The target is a bacterial response regulator, or possibly one domain of it, and the binder is a nanobody. All structures and binding effects described here were computed, and none was measured in the lab.

Target sequence: MEKTRIMIVEDESKLIMLMEEVLSDVGYYICKSVTSGEEAIKSVEQEKPDIILMDIDLNGKMDGIEAAREIRSRFSIPIIFLTGHKDKETKERAKFVEPSGYFIKPVEFEDLKLKIDNILLSIKKR

Starting nanobody: QVQLQESGGGLVQPGGSLRLSCAASGTSTISDYAGWYRQAPGKERELVASITRSGLTQYAESVEGRFTISRDNVKNTLYLQMNSLKPEDTAMYYCRDGSTKSWGQGTQVTVSS

Computed backbone of the complex, before any changes:
Amino acid sequence: MEKTRIMIVEDESKLIMLMEEVLSDVGYYICKSVTSGEEAIKSVEQEKPDIILMDIDLNGKMDGIEAAREIRSRFSIPIIFLTGHKDKETKERAKFVEPSGYFIKPVEFEDLKLKIDNILLSIKKR
Amino acid sequence: QVQLQESGGGLVQPGGSLRLSCAASGTSTISDYAGWYRQAPGKERELVASITRSGLTQYAESVEGRFTISRDNVKNTLYLQMNSLKPEDTAMYYCRDGSTKSWGQGTQVTVSS
């Protein structure tokens, strides 16, 4: 049975470790964790994740929404945004990428797991 | 059978402290992923703090630096140390682990002068 492959894009190392532990404990496989939008774009083709968990606030010139836009232009991989931002402006910017989900930190992992499973089930039913 | 019992709430002045406890029995495994939640009147329940199997923690922004989640695997007990309490922290507090599907009665925290 093939585990769901998740790529994490997050610049806070402690949060990466937390997500890797919790998501692995519930049966997902973290195929790659990267800390910048540029690394995420480079890694997607090689890692071929089933889903990407993308922090909007990333270090560097590119934020997570811009990274997601670039990935979406080349691949059809579901993207779930994670963010500390509650403001409408950030949420409206994110909508243009057509993300599969949008979560405010701190992450409620039971809700995240349900969302991931539902997204992947809907893809398989096509 | 999973049973979680919250305790330690009460009435406290702003700036005060409380320590909440969540005792687990039966097949509950608070040694895995576990958390504290709260619900104020008229608001949705929110995650306040969580702790992973290895002890990694996350906190809501509104409580970071003031609250500390911890656990004692020997006693099978989860804790929430709440310092520098504010009126905004007034809520019913609940604990939960990954195996628990229903909410308990909770423990009330009221911060009022």

The site pairs a helical stretch of the target (K14, L15, M17, L18, E21, V22 and D25) with a loop (P106, V107 and E108) leading into helical F109 and E110. It mixes hydrophobic and acidic side chains. Numbering runs sequentially along each chain rather than following an antibody scheme, and every swap is in the nanobody. Each step modified the running best, initially the starting nanobody.

## Step 1: CDR2 and position 101

T52R, T57S, Q58F and K101Q were predicted to impair binding severely. T52 had hydrogen-bonded to the target's E21, and Q58 to the backbone of its V107. The variant had no reliable pose. Phenylalanine's side chain cannot make that backbone bond, one possible cause among four swaps.

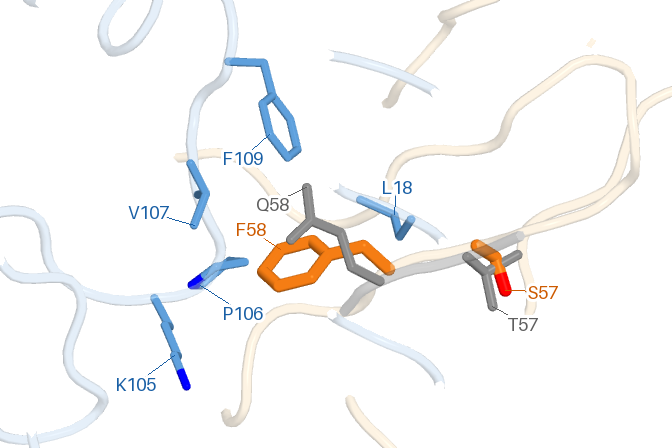
Q58F and T57S on the earlier pose near target L18, P106 and V107, with old side chains gray, new ones orange and target residues blue. These views use one predicted model apiece and draw its polar contacts as dashes; only those that persist from model to model count as bonds in the text.

## Step 2: CDR1 and position 52

The variant with D32N, Y33L and T52H was superior by the score and became the running best. N32 settled against the target's D25, where aspartate had made no steady contact, plausibly because a neutral amide avoids repulsion. L33 preserved tyrosine's packing on target V22 and F109. H52 hydrogen-bonded to D25 in place of threonine's bond to E21. Nearby, the nanobody's L56 gained contact with E21 while R53 lost it. No single swap can take the credit.

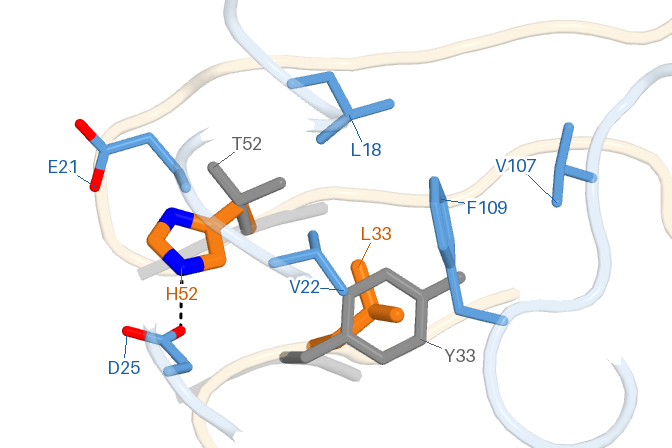
T52H and Y33L with target E21, V22, D25 and F109.

## Step 3: CDR2 and CDR3

R53S, L56P, G98S and S99N were expected to reduce affinity sharply. Of the four original residues, only L56 had made substantial contact, covering the target's M17, L18 and E21. Proline could have distorted that loop, but no dependable pose emerged to check this.

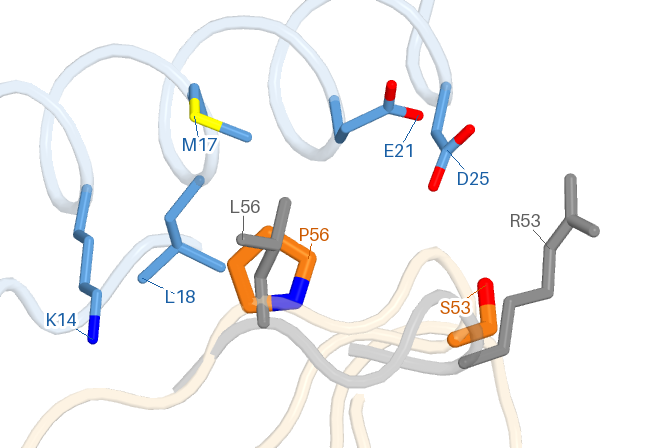
L56P and R53S on the earlier pose near target M17, L18, E21 and D25.

## Step 4: Positions 52, 56 and 98

With H52R, L56V and G98K, the nanobody was expected to be a much weaker binder. Its placement became uncertain. Arginine suits acidic neighbors in principle, but may be too long for histidine's spot against target E21 and V22, while valine has less reach than leucine.

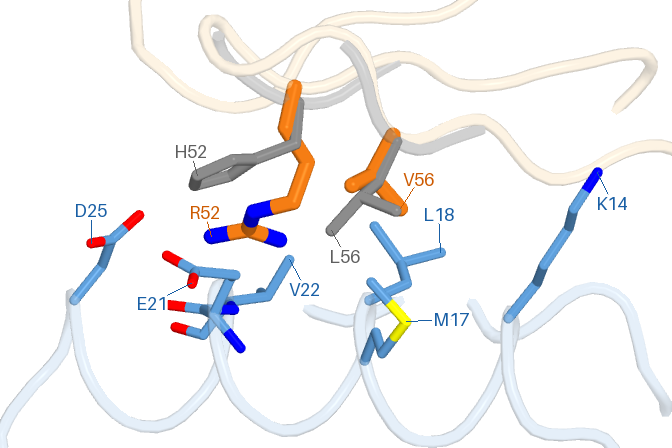
H52R and L56V on the earlier pose near target M17, L18, E21 and V22.

## Step 5: Three swaps in CDR2

R53N, L56H and Y59M together proved far inferior by the score. The complex could not be modelled with confidence. R53 and Y59 had only grazed the target, so suspicion falls on putting a polar ring where L56 had met the hydrophobic target residues M17 and L18.

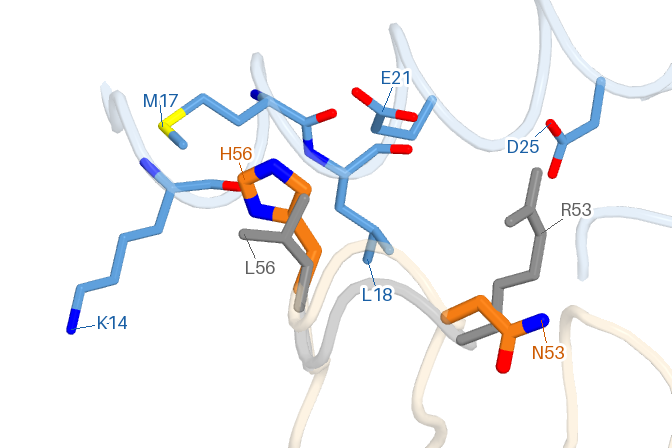
L56H and R53N on the earlier pose near target M17, L18 and D25.

## Step 6: All three CDRs

A large drop in affinity was predicted for L33M, H52L, T57I and D97Y. No convincing pose remained. Methionine kept position 33 hydrophobic, but leucine at 52 could not supply histidine's hydrogen bond to the target's D25, which may have contributed.

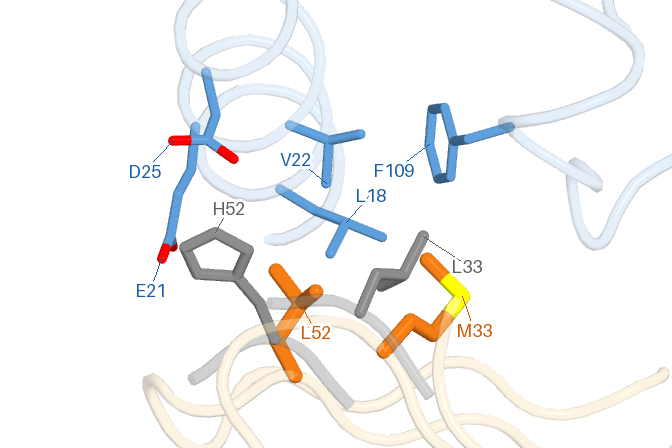
H52L and L33M with target V22, D25 and F109.

## Step 7: Two aspartates and a phenylalanine

N32D, Y59F and S99D were predicted to impair binding. D32 put a negative charge close to the target's D25, where neutral asparagine had packed. Repulsion is the likeliest explanation, since position 59 still only brushed target P106 and position 99 still had no steady contact.

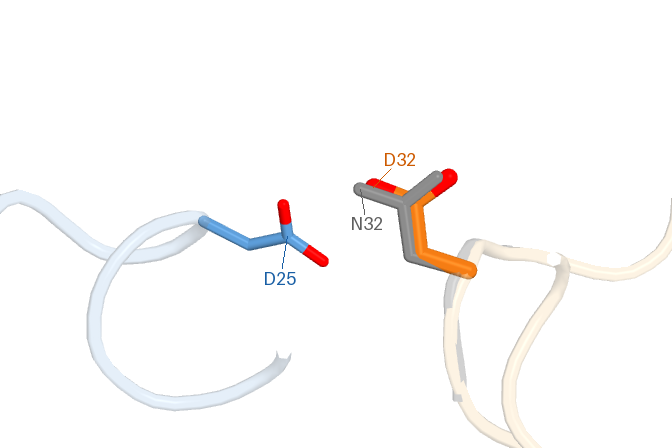
N32D beside target D25.

## Step 8: Positions 57 to 59 and 97

T57V, Q58Y, Y59R and D97E gave what was expected to be a far weaker binder. Q58 had been the only well-engaged residue of the four, lying against target L18 and P106 and bonding to the V107 backbone. Tyrosine may not fit there, although the uncertain pose leaves the cause open.

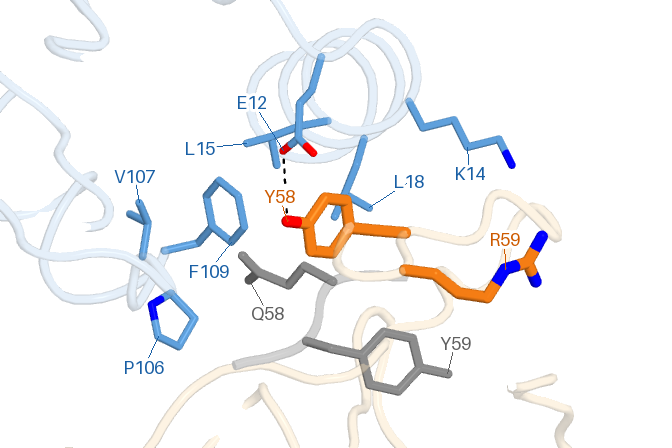
Q58Y and Y59R with target L15, L18, P106 and V107.

## Step 9: Positions 32, 56, 57 and 96

By the score, N32S, L56K, T57F and R96T made a greatly inferior design. No trustworthy pose was found. The swaps removed R96's salt bridge to the target's E110 and put a charge at position 56, which had faced hydrophobic target residues. Either could have hurt.

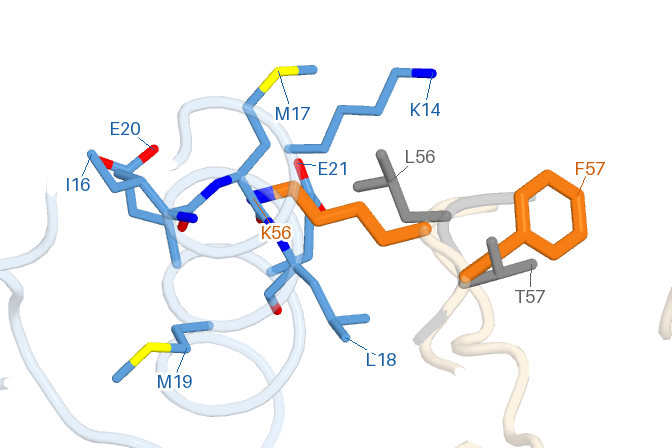
L56K and T57F on the earlier pose near target K14, M17 and L18.

## Step 10: Proline, serines and aspartate

I30P, T57S, G98S and S99D were expected to enhance affinity, and all four were carried into the new running best. Glycine at 98 had scarcely reached the target's E110, whereas serine rested against it and formed a hydrogen bond. A small hydroxyl suits a carboxylate, making this the most plausible source of the gain, though it was not tested alone. P30 and D99 made no steady contacts, S57 only skimmed target L18, and the nanobody's L56 lost its contact with E21.

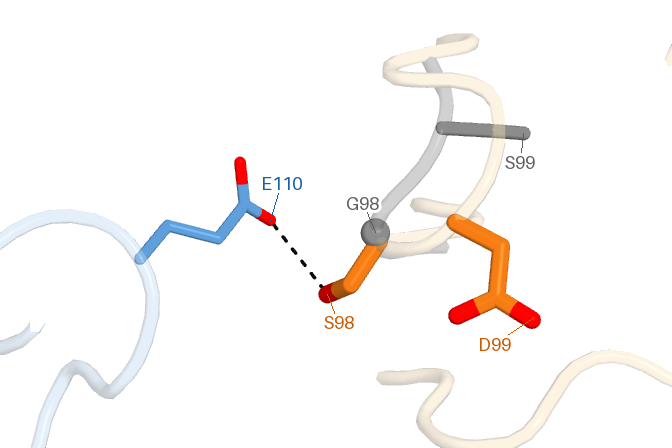
G98S and S99D near target E110.

## Step 11: Positions 52, 58 and 98

H52K, Q58M and S98R were predicted to impair binding heavily. The original side chains had hydrogen-bonded to target D25, V107 and E110, respectively. With all three replaced, the pose was unreliable, suggesting that extra positive charge need not make up for well-placed bonds.

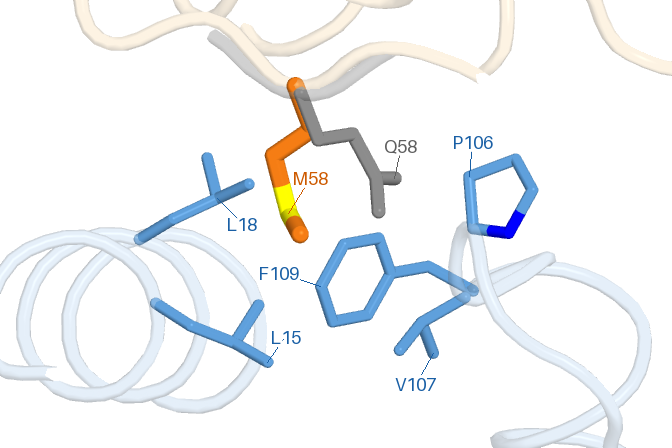
Q58M on the earlier pose near target L18, P106 and V107.

## Step 12: Position 32 and CDR2

The design carrying N32R, L56Y, S57K and Y59E was far inferior by the score. R32 formed a salt bridge with the target's D25, but the nanobody shifted. Y56 lay against target E12, K14 and L15 instead of M17 and L18. The nanobody's L33 and H52 both left V22 for L18, and H52 hydrogen-bonded to E21. The new contacts apparently did not repay the lost packing.

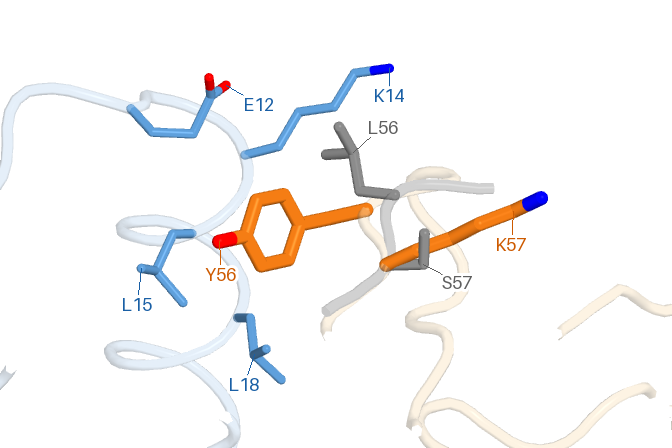
L56Y and S57K with target E12, K14, L15 and L18, the old binder laid onto the new pose.

## Step 13: Three neighbors in CDR2

S57T, Q58L and Y59W were expected to reduce affinity greatly. The model gave no firm placement. Leucine could in principle pack on target L18 and P106 as Q58 had, but its side chain cannot bond to the V107 backbone. The other two positions had been peripheral.

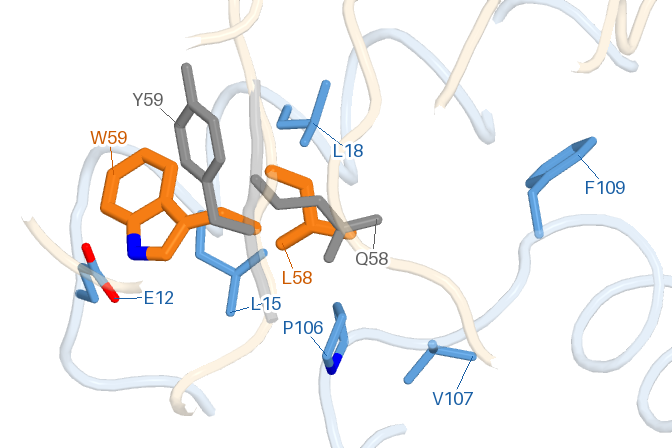
Q58L and Y59W with target L18, P106 and V107.

## Step 14: Four rings

A much weaker binder was expected from H52Y, R53Y, R96F and S98H. In the running best, H52 and R53 engaged the target's D25, while R96 and S98 engaged its E110. Losing both arginine salt bridges may explain why no credible pose appeared.

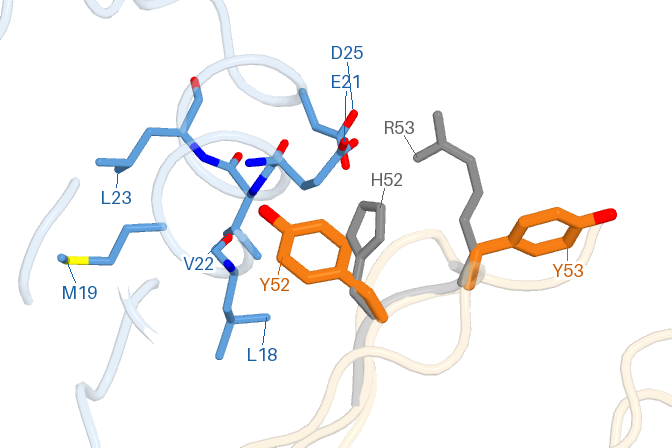
H52Y and R53Y on the earlier pose near target E21, V22 and D25.

## Step 15: CDR2 and position 96

R53K, L56Y, S57D and R96W were predicted to impair binding badly. The pose was too uncertain to read. Lysine retained the charge facing target D25, but tryptophan could not form a salt bridge with E110, and tyrosine added bulk where leucine had met M17 and L18.

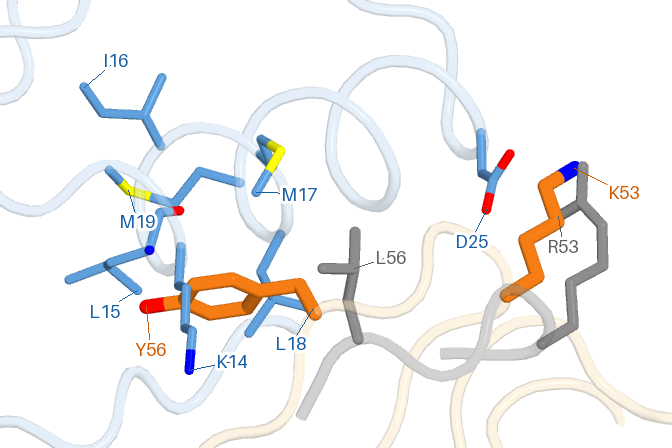
L56Y and R53K on the earlier pose near target M17, L18 and D25.

## Step 16: Positions 52, 53, 96 and 101

The combination of H52Y, R53K, R96H and K101E was expected to reduce affinity steeply. It yielded no settled pose. Two positive charges near the target's E110 became a mostly neutral histidine and a glutamate, probably a poor match. Tyrosine may also have crowded the space beside target V22.

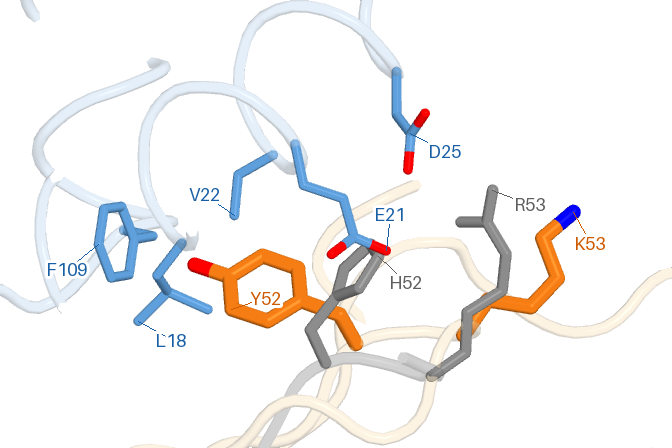
H52Y and R53K with target E21, V22 and D25.

## Step 17: Positions 56, 58 and 98

L56M, Q58I and S98H came out vastly inferior by the score. Again the placement was doubtful. Methionine is a mild substitute for leucine, but isoleucine gave up the side-chain bond to target V107, and histidine may have been too large for serine's place against E110.

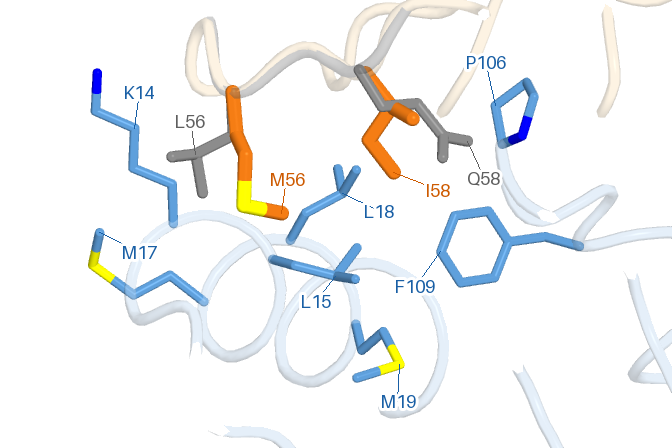
Q58I and L56M on the earlier pose near target M17, L18 and P106.

## Step 18: Two lysines and a glycine

R53K, S57K and R96G were predicted to impair binding substantially. K53 preserved the salt bridge to the target's D25, and K57 stayed at the fringe. G96 lost the bridge to target E110, and the nanobody's S98 lost its hydrogen bond there too. That double loss probably outweighed H52's new contact with target L18.

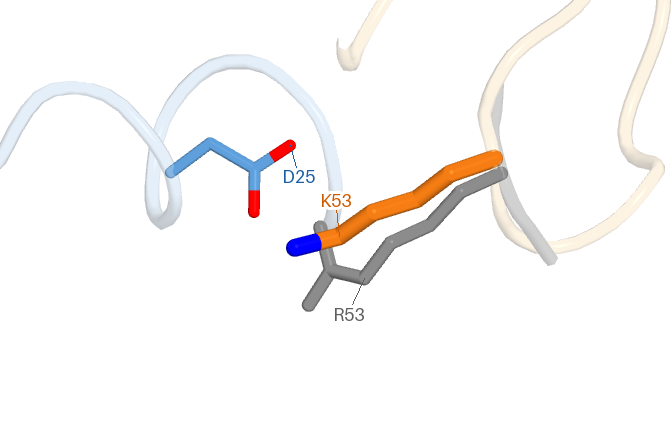
R53K beside target D25.

## Step 19: Positions 32, 56, 96 and 98

With N32S, L56A, R96F and S98N, the design was expected to be a weaker binder. A56 still packed on target M17 and L18. However, F96 lost the salt bridge to E110, N98 only brushed that residue, and S32 hardly reached D25. The nanobody's R53 also lost its bridge to D25, and its E64 came near the like-charged target E12. New packing by H52 on D25 and K101 on E110 apparently could not compensate.

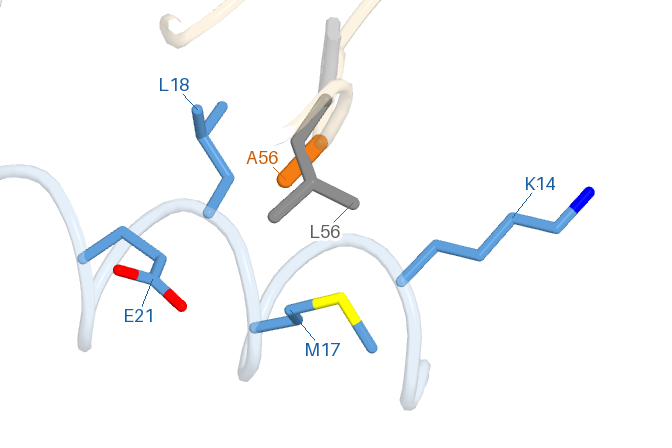
L56A with target K14, M17, L18 and E21.

## What the predictions favor

The best design overall came from step 10 and carried I30P, D32N, Y33L, T52H, T57S, G98S and S99D. It was far superior to the start by the score, with a confidently modelled interface.

Final nanobody: QVQLQESGGGLVQPGGSLRLSCAASGTSTPSNLAGWYRQAPGKERELVASIHRSGLSQYAESVEGRFTISRDNVKNTLYLQMNSLKPEDTAMYYCRDSDTKSWGQGTQVTVSS

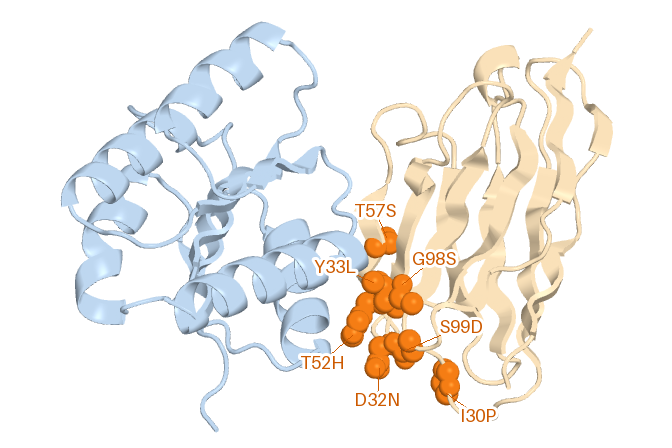
The final complex, with the target pale blue, the nanobody pale orange and side chains that differ from the start as orange spheres.

Because swaps always came in groups, preferences at individual positions are inferences. For the target's hydrophobic surface, the predictions favor moderately sized nonpolar side chains: L33 against V22 and F109, and L56 against M17 and L18. Q58 combines packing on L18, P106 and V107 with a bond to the V107 backbone. The nanobody's framework, never varied, adds Y37 bonding to target E108, and L47 and A60 against P106.

The target's acids appear to want neutral polar partners backed by a positive charge. D25 is met by the nanobody's N32, H52 and R53, where lysine could also form the salt bridge. E110 is met by R96 and the small hydroxyl of S98.

The predictions argue against an acid at 32, bulky or charged residues at 56, hydrophobic or aromatic replacements for Q58, and exchanging H52 for a longer or nonpolar side chain. They also favor keeping R96, since every variant that replaced it was predicted to bind more weakly.